Nanobody substitutions against an oomycete SWIM-type domain-containing protein

The target, a SWIM-type domain-containing protein from Oomycota: MTDALGASVLRHVLQDVKAHGGAFTETHGHLLATLSEADLQLLQSASELVERRTVTKVTAVPSGRVFFRINSLNQFHQHQHSDSFDTSMESSSGPSYYNCFDHYCSCVTFHQTTVMDPSAMCKHMVALLLADASGKCVAMTIQDVDLPKMLGPAAPDQTY

The starting nanobody: QVQLQESGGGLVQAGGSLRLSCKASGITFRYSLMTWYRQAPGKERELVALILSETLAFTVDSVKGRFTISRDNVQNTVYLEMNNLKPEDTAVYYCNAYDSRTSARYWGQGTQVTVSS

Backbone model:
Amino acid sequence: MTDALGASVLRHVLQDVKAHGGAFTETHGHLLATLSEADLQLLQSASELVERRTVTKVTAVPSGRVFFRINSLNQFHQHQHSDSFDTSMESSSGPSYYNCFDHYCSCVTFHQTTVMDPSAMCKHMVALLLADASGKCVAMTIQDVDLPKMLGPAAPDQTY
Amino acid sequence: QVQLQESGGGLVQAGGSLRLSCKASGITFRYSLMTWYRQAPGKERELVALILSETLAFTVDSVKGRFTISRDNVQNTVYLEMNNLKPEDTAVYYCNAYDSRTSARYWGQGTQVTVSS
Repeated sequence: MTDALGASVLRHVLQDVKAHGGAFTETHGHLLATLSEADLQLLQSASELVERRTVTKVTAVPSGRVFFRINSLNQFHQHQHSDSFDTSMESSSGPSYYNCFDHYCSCVTFHQTTVMDPSAMCKHMVALLLADASGKCVAMTIQDVDLPKMLGPAAPDQTY
Repeated sequence: QVQLQESGGGLVQAGGSLRLSCKASGITFRYSLMTWYRQAPGKERELVALILSETLAFTVDSVKGRFTISRDNVQNTVYLEMNNLKPEDTAVYYCNAYDSRTSARYWGQGTQVTVSS
């Protein structure tokens, strides 16, 4: 995501699609056709995450708090260590999942870019918007008491 | 060496159906945004439908409910199923591929669809 206009267009389109019951309109098609090549590449990456059903919408009850969990796509890469394959280094090159909200993701890309551009979206944030808009989330319901275990590492605050 | 080959066009009576195909070679089809455009005589080329994935696919309002876009990533083919055809659907239909991994865009040669009343 290299400019704020592309992020704004993607967010607008996907939020509007959700508000209209998951249907894309001609106006949405024209707006998507204006995206830069980098933004279309990001949207393709997000679409793959959605199609593989990696996006889970987690709702905590009774509070109604929502977050999204996105499982990593584990693939062999044609980098040096992926070819020699007794390499747990490929398996440890990143987390197995990411916790996401409308304006936050736990991924390295989000943390590295938000200092310079707070409107930027990583592929996980685009994926949650796309999955939510299209009704393609895996649904999960948890109790509020379990939120700190899912979001935090060792001893998170017990706030709602 | 990219090739997009449209097929399935022809002459059909109003109310009839056609299925257009666009077979792609030489691109990373799985990572391509596939689009159908059409151009009637004397008019500009217009968007008809686009598909990136099952999750991101749409058709324009003038054909909604009558046309369906789909893709087969094993056969590297995108389809446009056209039902309840009307004379205003008469045009040359073009396949376009945008390969997001290489940032390259390609056009097919077009296939004629003619709907008689």

The site is mostly helical. The nanobody's CDR2 loop lies against the target's Phe24, Leu43, Val50, Glu51 and Leu130, while CDR3 meets Glu37, Leu40 and Gln41. Residues are numbered sequentially along each chain, without an antibody numbering scheme. All structures and binding outcomes here are predictions from modelling, not measurements.

What happens on changing the nanobody's phenylalanine 58 to lysine? This CDR2 residue rests on the target's Phe24 and Gly29.

Result: The mutant underperforms the starting design in silico and is dropped. No reliable pose emerges, so its contacts are unknown, but a charged side chain is probably a poor partner for Phe24.

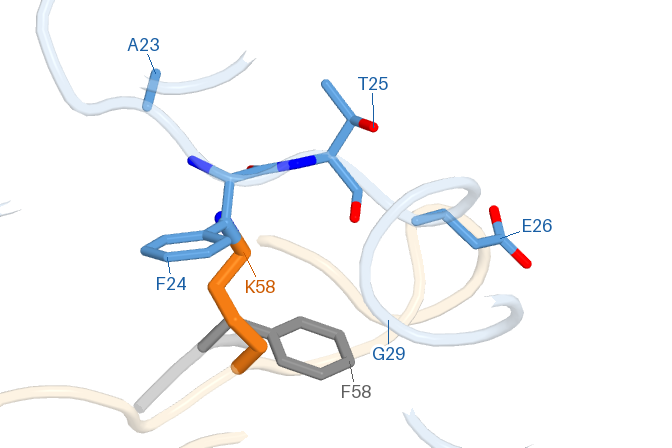
Phenylalanine 58 to lysine near the target's Phe24 and Gly29, with the old side chain gray, the new one orange and target residues blue. These views use one predicted model apiece and draw its polar contacts as dashes; a bond that most other predictions lack is treated as absent in the text.

In CDR1 of the starting design, Leu33 only grazes the target's Leu40. What follows from changing leucine 33 to isoleucine?

Result: The modelled interaction gets much stronger, and this becomes the best design so far. Ile33 packs against Leu40 and Gln44. The pose shifts, bringing the nanobody's Leu52 onto the target's Ser47 and Leu130, and its Leu56 onto Val50. Branching nearer the backbone seems to seat the whole face better.

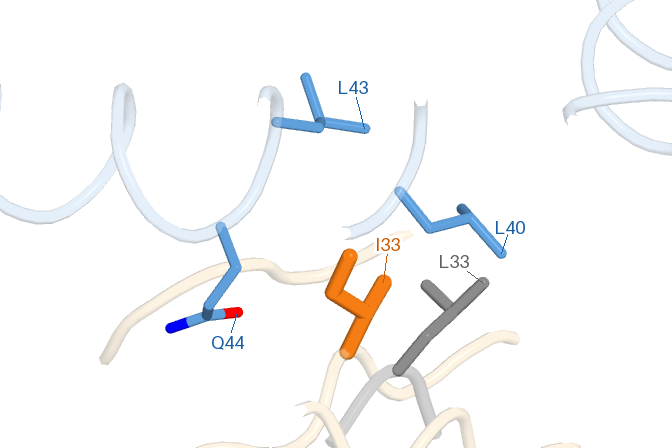
Leucine 33 to isoleucine beside the target's Leu40, Leu43 and Gln44.

Tyr98 in CDR3 now lies on the target's Leu40 and hydrogen-bonds to Gln41. How does changing tyrosine 98 to phenylalanine affect binding?

Result: The mutant is predicted to bind far more tightly, so Phe98 joins Ile33 in the best design so far. The hydrogen bond disappears, but the ring packs across Glu37, Leu40 and Gln41. Without a hydroxyl to accommodate, it may settle more closely against the helix.

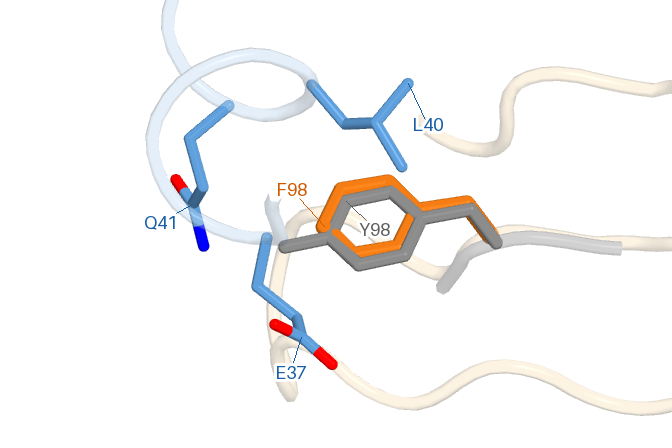
Tyrosine 98 to phenylalanine with the target's Glu37, Leu40 and Gln41.

Ser103, also in CDR3, hydrogen-bonds to the target's Gln41. What is the effect of changing serine 103 to aspartate?

Result: This is predicted to be strongly deleterious, and serine stays. Asp103 keeps the bond to Gln41, but the nanobody's Arg105 loses its hydrogen bond to the target's Leu35 backbone, and its Thr55 lets go of Glu51. Repulsion from the target's nearby Glu37 is a plausible cause.

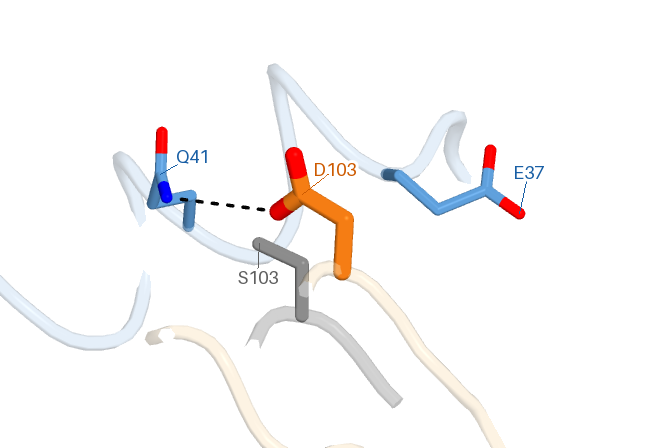
Serine 103 to aspartate near the target's Glu37 and Gln41.

Arg101 in CDR3 has no lasting contact with the target. What comes of changing arginine 101 to serine?

Result: The substitution is predicted to be neutral and is not kept. Ser101 is also out of contact, which probably explains the tolerance. The nanobody's Tyr31 comes off the target's Glu48 at no apparent cost.

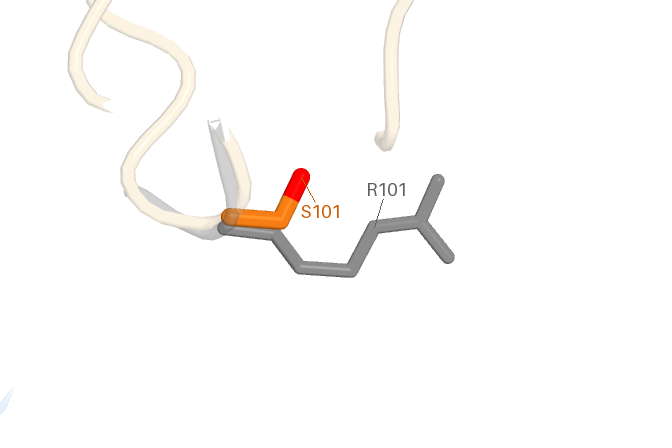
Arginine 101 to serine, with no target residue near enough to draw.

Leu56 in CDR2 sits against the target's Ser47, Val50, Leu130 and Lys136. How does the design respond to changing leucine 56 to isoleucine?

Result: It outperforms the best design so far in silico, and Ile56 is carried forward. The new side chain retains Ser47, Val50 and Leu130 but leaves Lys136, while the nanobody's Tyr31 leaves Glu48. These contacts do not explain the gain, though isoleucine may fit the largely nonpolar patch more neatly.

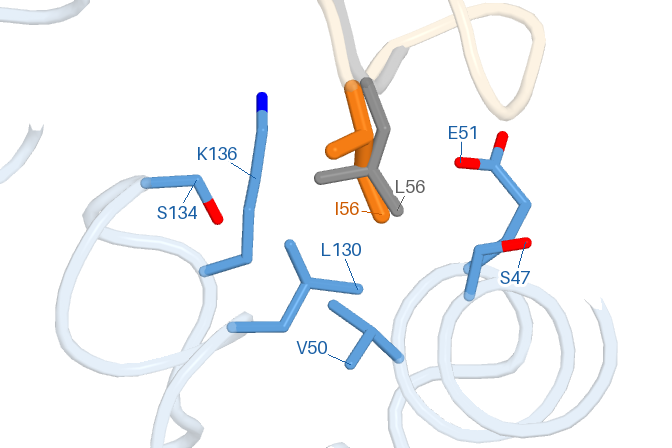
Leucine 56 to isoleucine among the target's Ser47, Val50, Leu130 and Lys136.

Tyr31 in CDR1 leans on the target's Gln44. What does changing tyrosine 31 to arginine do?

Result: The modelled interaction is about the same, so tyrosine remains. Arg31 forms a salt bridge with the target's Glu48, and the nanobody's Arg105 forms another with Glu37. Such pairs may only repay the lost packing and the cost of shedding water.

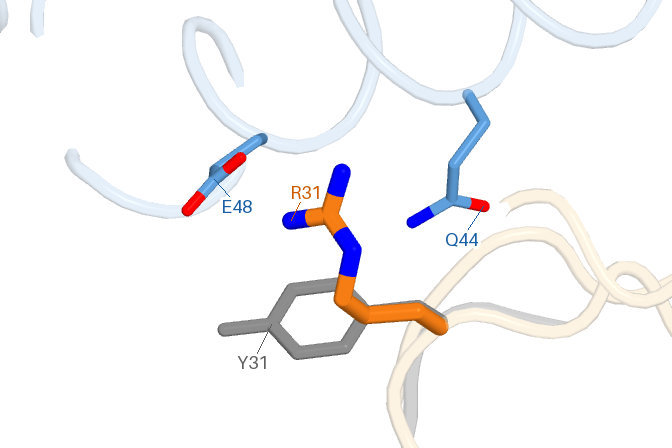
Tyrosine 31 to arginine with the target's Gln44 and Glu48.

The nanobody's Phe98 covers the target's Glu37, Leu40 and Gln41. What happens on changing phenylalanine 98 to asparagine?

Result: Predicted binding is much weaker, and the mutant is discarded. Asn98 merely brushes Leu40, and the framework's Asp61 and Lys64 lose contacts with the target's Phe24 and His20, respectively. A small polar side chain apparently cannot replace the ring's broad surface.

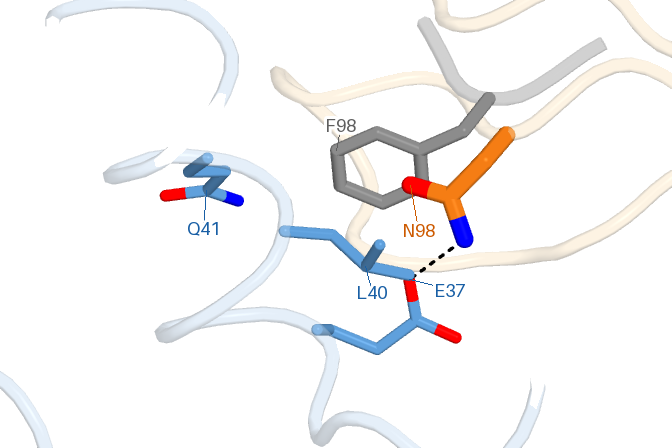
Phenylalanine 98 to asparagine beside the target's Glu37, Leu40 and Gln41.

Ile33 in CDR1 packs against the target's Leu40 and Gln44. What follows from changing isoleucine 33 to arginine?

Result: The mutant underperforms by a wide margin in silico, so isoleucine stays. Arg33 makes a salt bridge with Glu37 and still touches Gln44, but it loses Leu40 and the nanobody adopts a different pose. A long, charged side chain probably disrupts the compact fit, which the salt bridge cannot make up for.

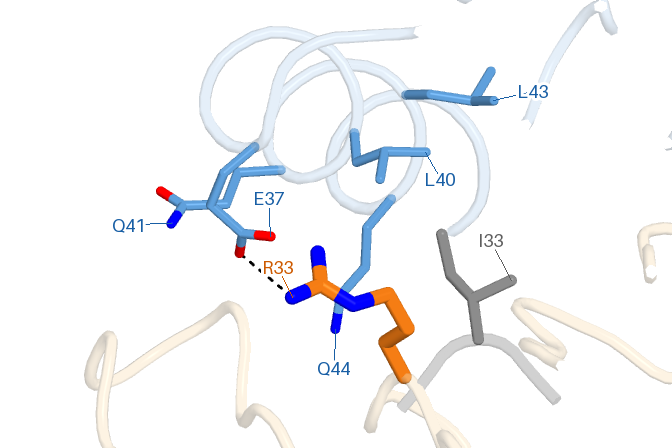
Isoleucine 33 to arginine near the target's Glu37, Leu40 and Gln44.

Thr55 in CDR2 both touches and hydrogen-bonds to the target's Glu51. What is the effect of changing threonine 55 to serine?

Result: Predicted binding hardly moves, and threonine is retained. Ser55 hydrogen-bonds to Glu51 through its side chain and backbone, suggesting that threonine's methyl group adds little.

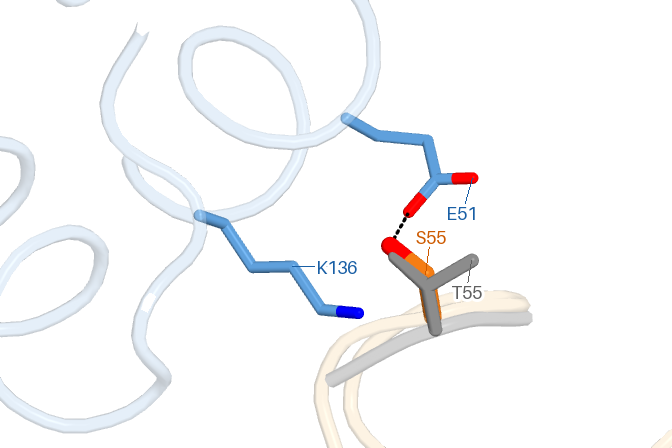
Threonine 55 to serine with the target's Glu51 and Lys136.

Arg30 in CDR1 forms a salt bridge with the target's Glu48 and lies close to its like-charged Arg52. How does changing arginine 30 to leucine play out?

Result: The substitution is predicted to be neutral and is set aside. Leu30 makes only glancing contact with the target's Gln44. Attraction and repulsion vanish together and may roughly cancel.

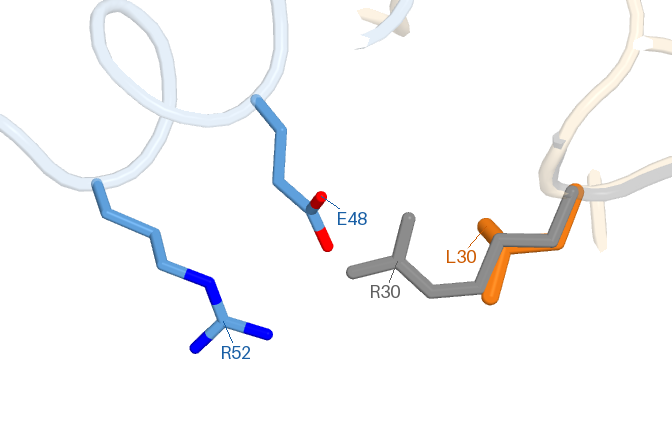
Arginine 30 to leucine near the target's Glu48 and Arg52.

Thr102 in CDR3 does not touch the target consistently. What comes of changing threonine 102 to serine?

Result: The mutant performs on a par with the best design so far in silico and is not adopted. Ser102 also stays clear of the target, so little change is expected, despite small adjustments such as the nanobody's Ile33 reaching the target's Leu43.

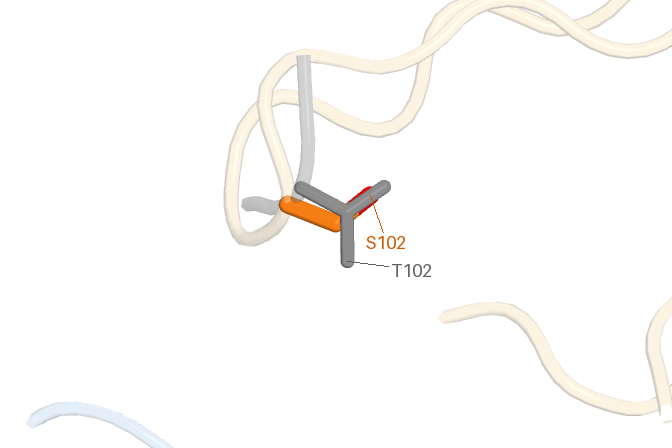
Threonine 102 to serine, with no target residue close enough to show.

Back at the nanobody's Phe98, which spans the target's Glu37, Leu40 and Gln41, what does changing phenylalanine 98 to leucine do?

Result: The modelled interaction gets much weaker, and phenylalanine stays. Leu98 holds only Leu40, and the nanobody's Ile33 loses its own contact with that residue. Since tyrosine, asparagine and leucine all fall short, the position seems to need a broad, flat and wholly nonpolar side chain.

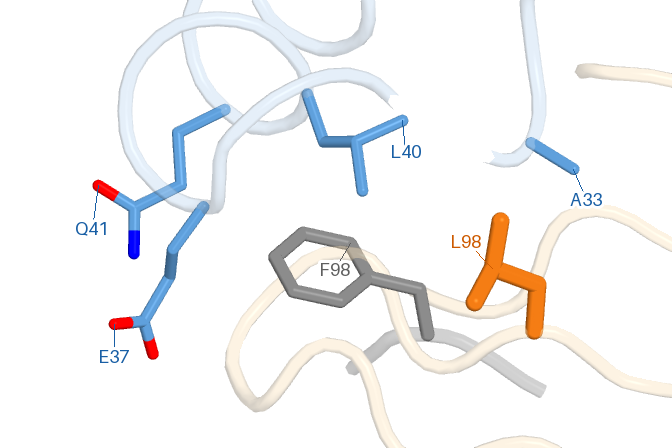
Phenylalanine 98 to leucine near the target's Glu37, Leu40 and Gln41.

The nanobody's Thr55 still packs against and hydrogen-bonds to the target's Glu51. What happens on changing threonine 55 to arginine?

Result: The mutant is predicted to bind about as tightly as before and is not carried forward. Arg55 hydrogen-bonds to the target's Val50 backbone and, through its own backbone, to Glu51. It also packs against the target's Arg53 and Lys136, whose positive charges may offset the added contact.

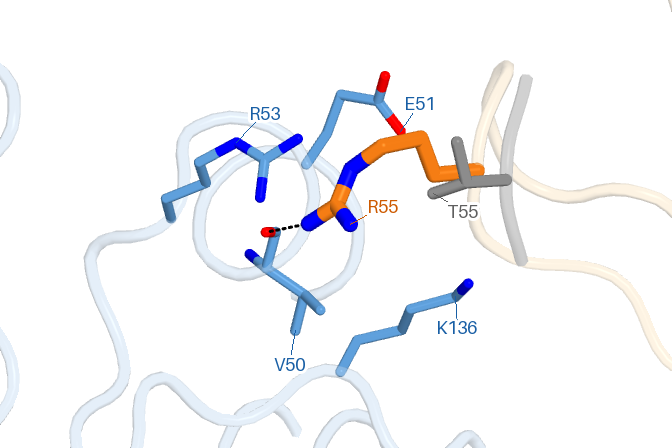
Threonine 55 to arginine among the target's Val50, Glu51, Arg53 and Lys136.

Phe58 in CDR2 now occupies a pocket lined by the target's Leu14, Val17, Gly22, Phe24, Leu130 and Ser134. What is the effect of changing phenylalanine 58 to methionine?

Result: The modelled interaction is essentially unchanged, and phenylalanine is kept. Met58 touches only Val17 and Phe24, while the nanobody's Ile56 picks up the target's Glu51 and Lys136. Given the earlier lysine mutant, albeit in a different background, nonpolar character may matter more here than a ring.

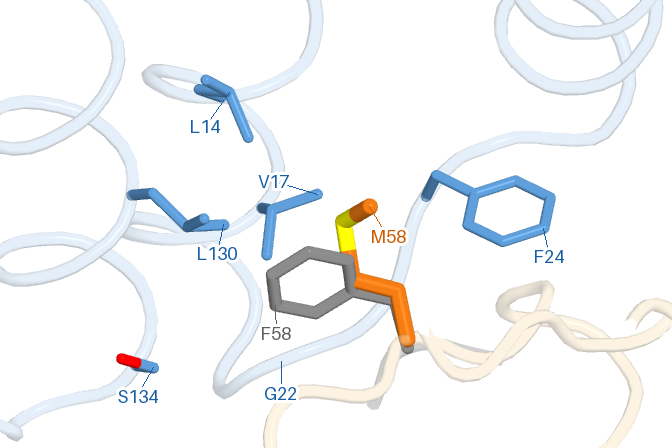
Phenylalanine 58 to methionine with the target's Leu14, Val17, Phe24 and Leu130.

The best design overall combines leucine 33 to isoleucine, tyrosine 98 to phenylalanine and leucine 56 to isoleucine. It has a confidently modelled interface and is predicted to bind far more tightly than the starting nanobody.

Its sequence: QVQLQESGGGLVQAGGSLRLSCKASGITFRYSIMTWYRQAPGKERELVALILSETIAFTVDSVKGRFTISRDNVQNTVYLEMNNLKPEDTAVYYCNAFDSRTSARYWGQGTQVTVSS

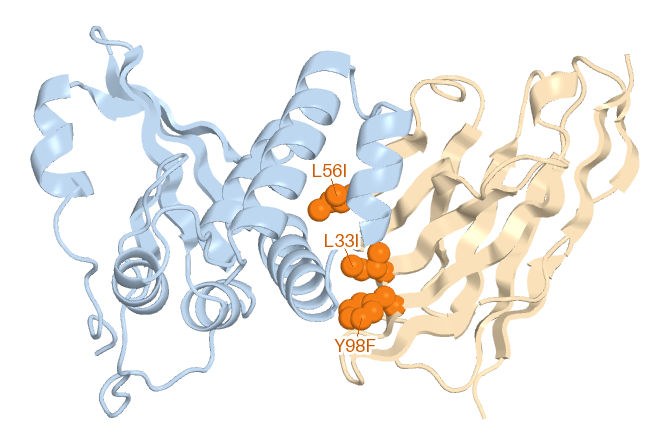
The whole final complex, with the target pale blue, the nanobody pale orange and side chains that differ from the start as orange spheres.

Against this target, the predictions favor well-shaped nonpolar side chains: phenylalanine at nanobody position 98 over the target's Glu37, Leu40 and Gln41, isoleucine at 33 against Leu40 and Gln44, and isoleucine at 56 against Val50 and Leu130. Position 58 accepts phenylalanine or methionine beside the target's Phe24, and serine suits 103 next to Gln41. The modelled interface also includes the nanobody's Leu52 on the target's Leu43, and backbone hydrogen bonds from its Thr59 and Asp61 to the target's Phe24, though these positions are untested.

The predictions disfavor positive charge at 33 or 58, negative charge at 103, and smaller or more polar side chains at 98. Positions 30, 31, 55, 101 and 102 tolerate the substitutions tried, and new salt bridges bring no predicted gain. What the models reward most is close packing on the target's helix around Leu40.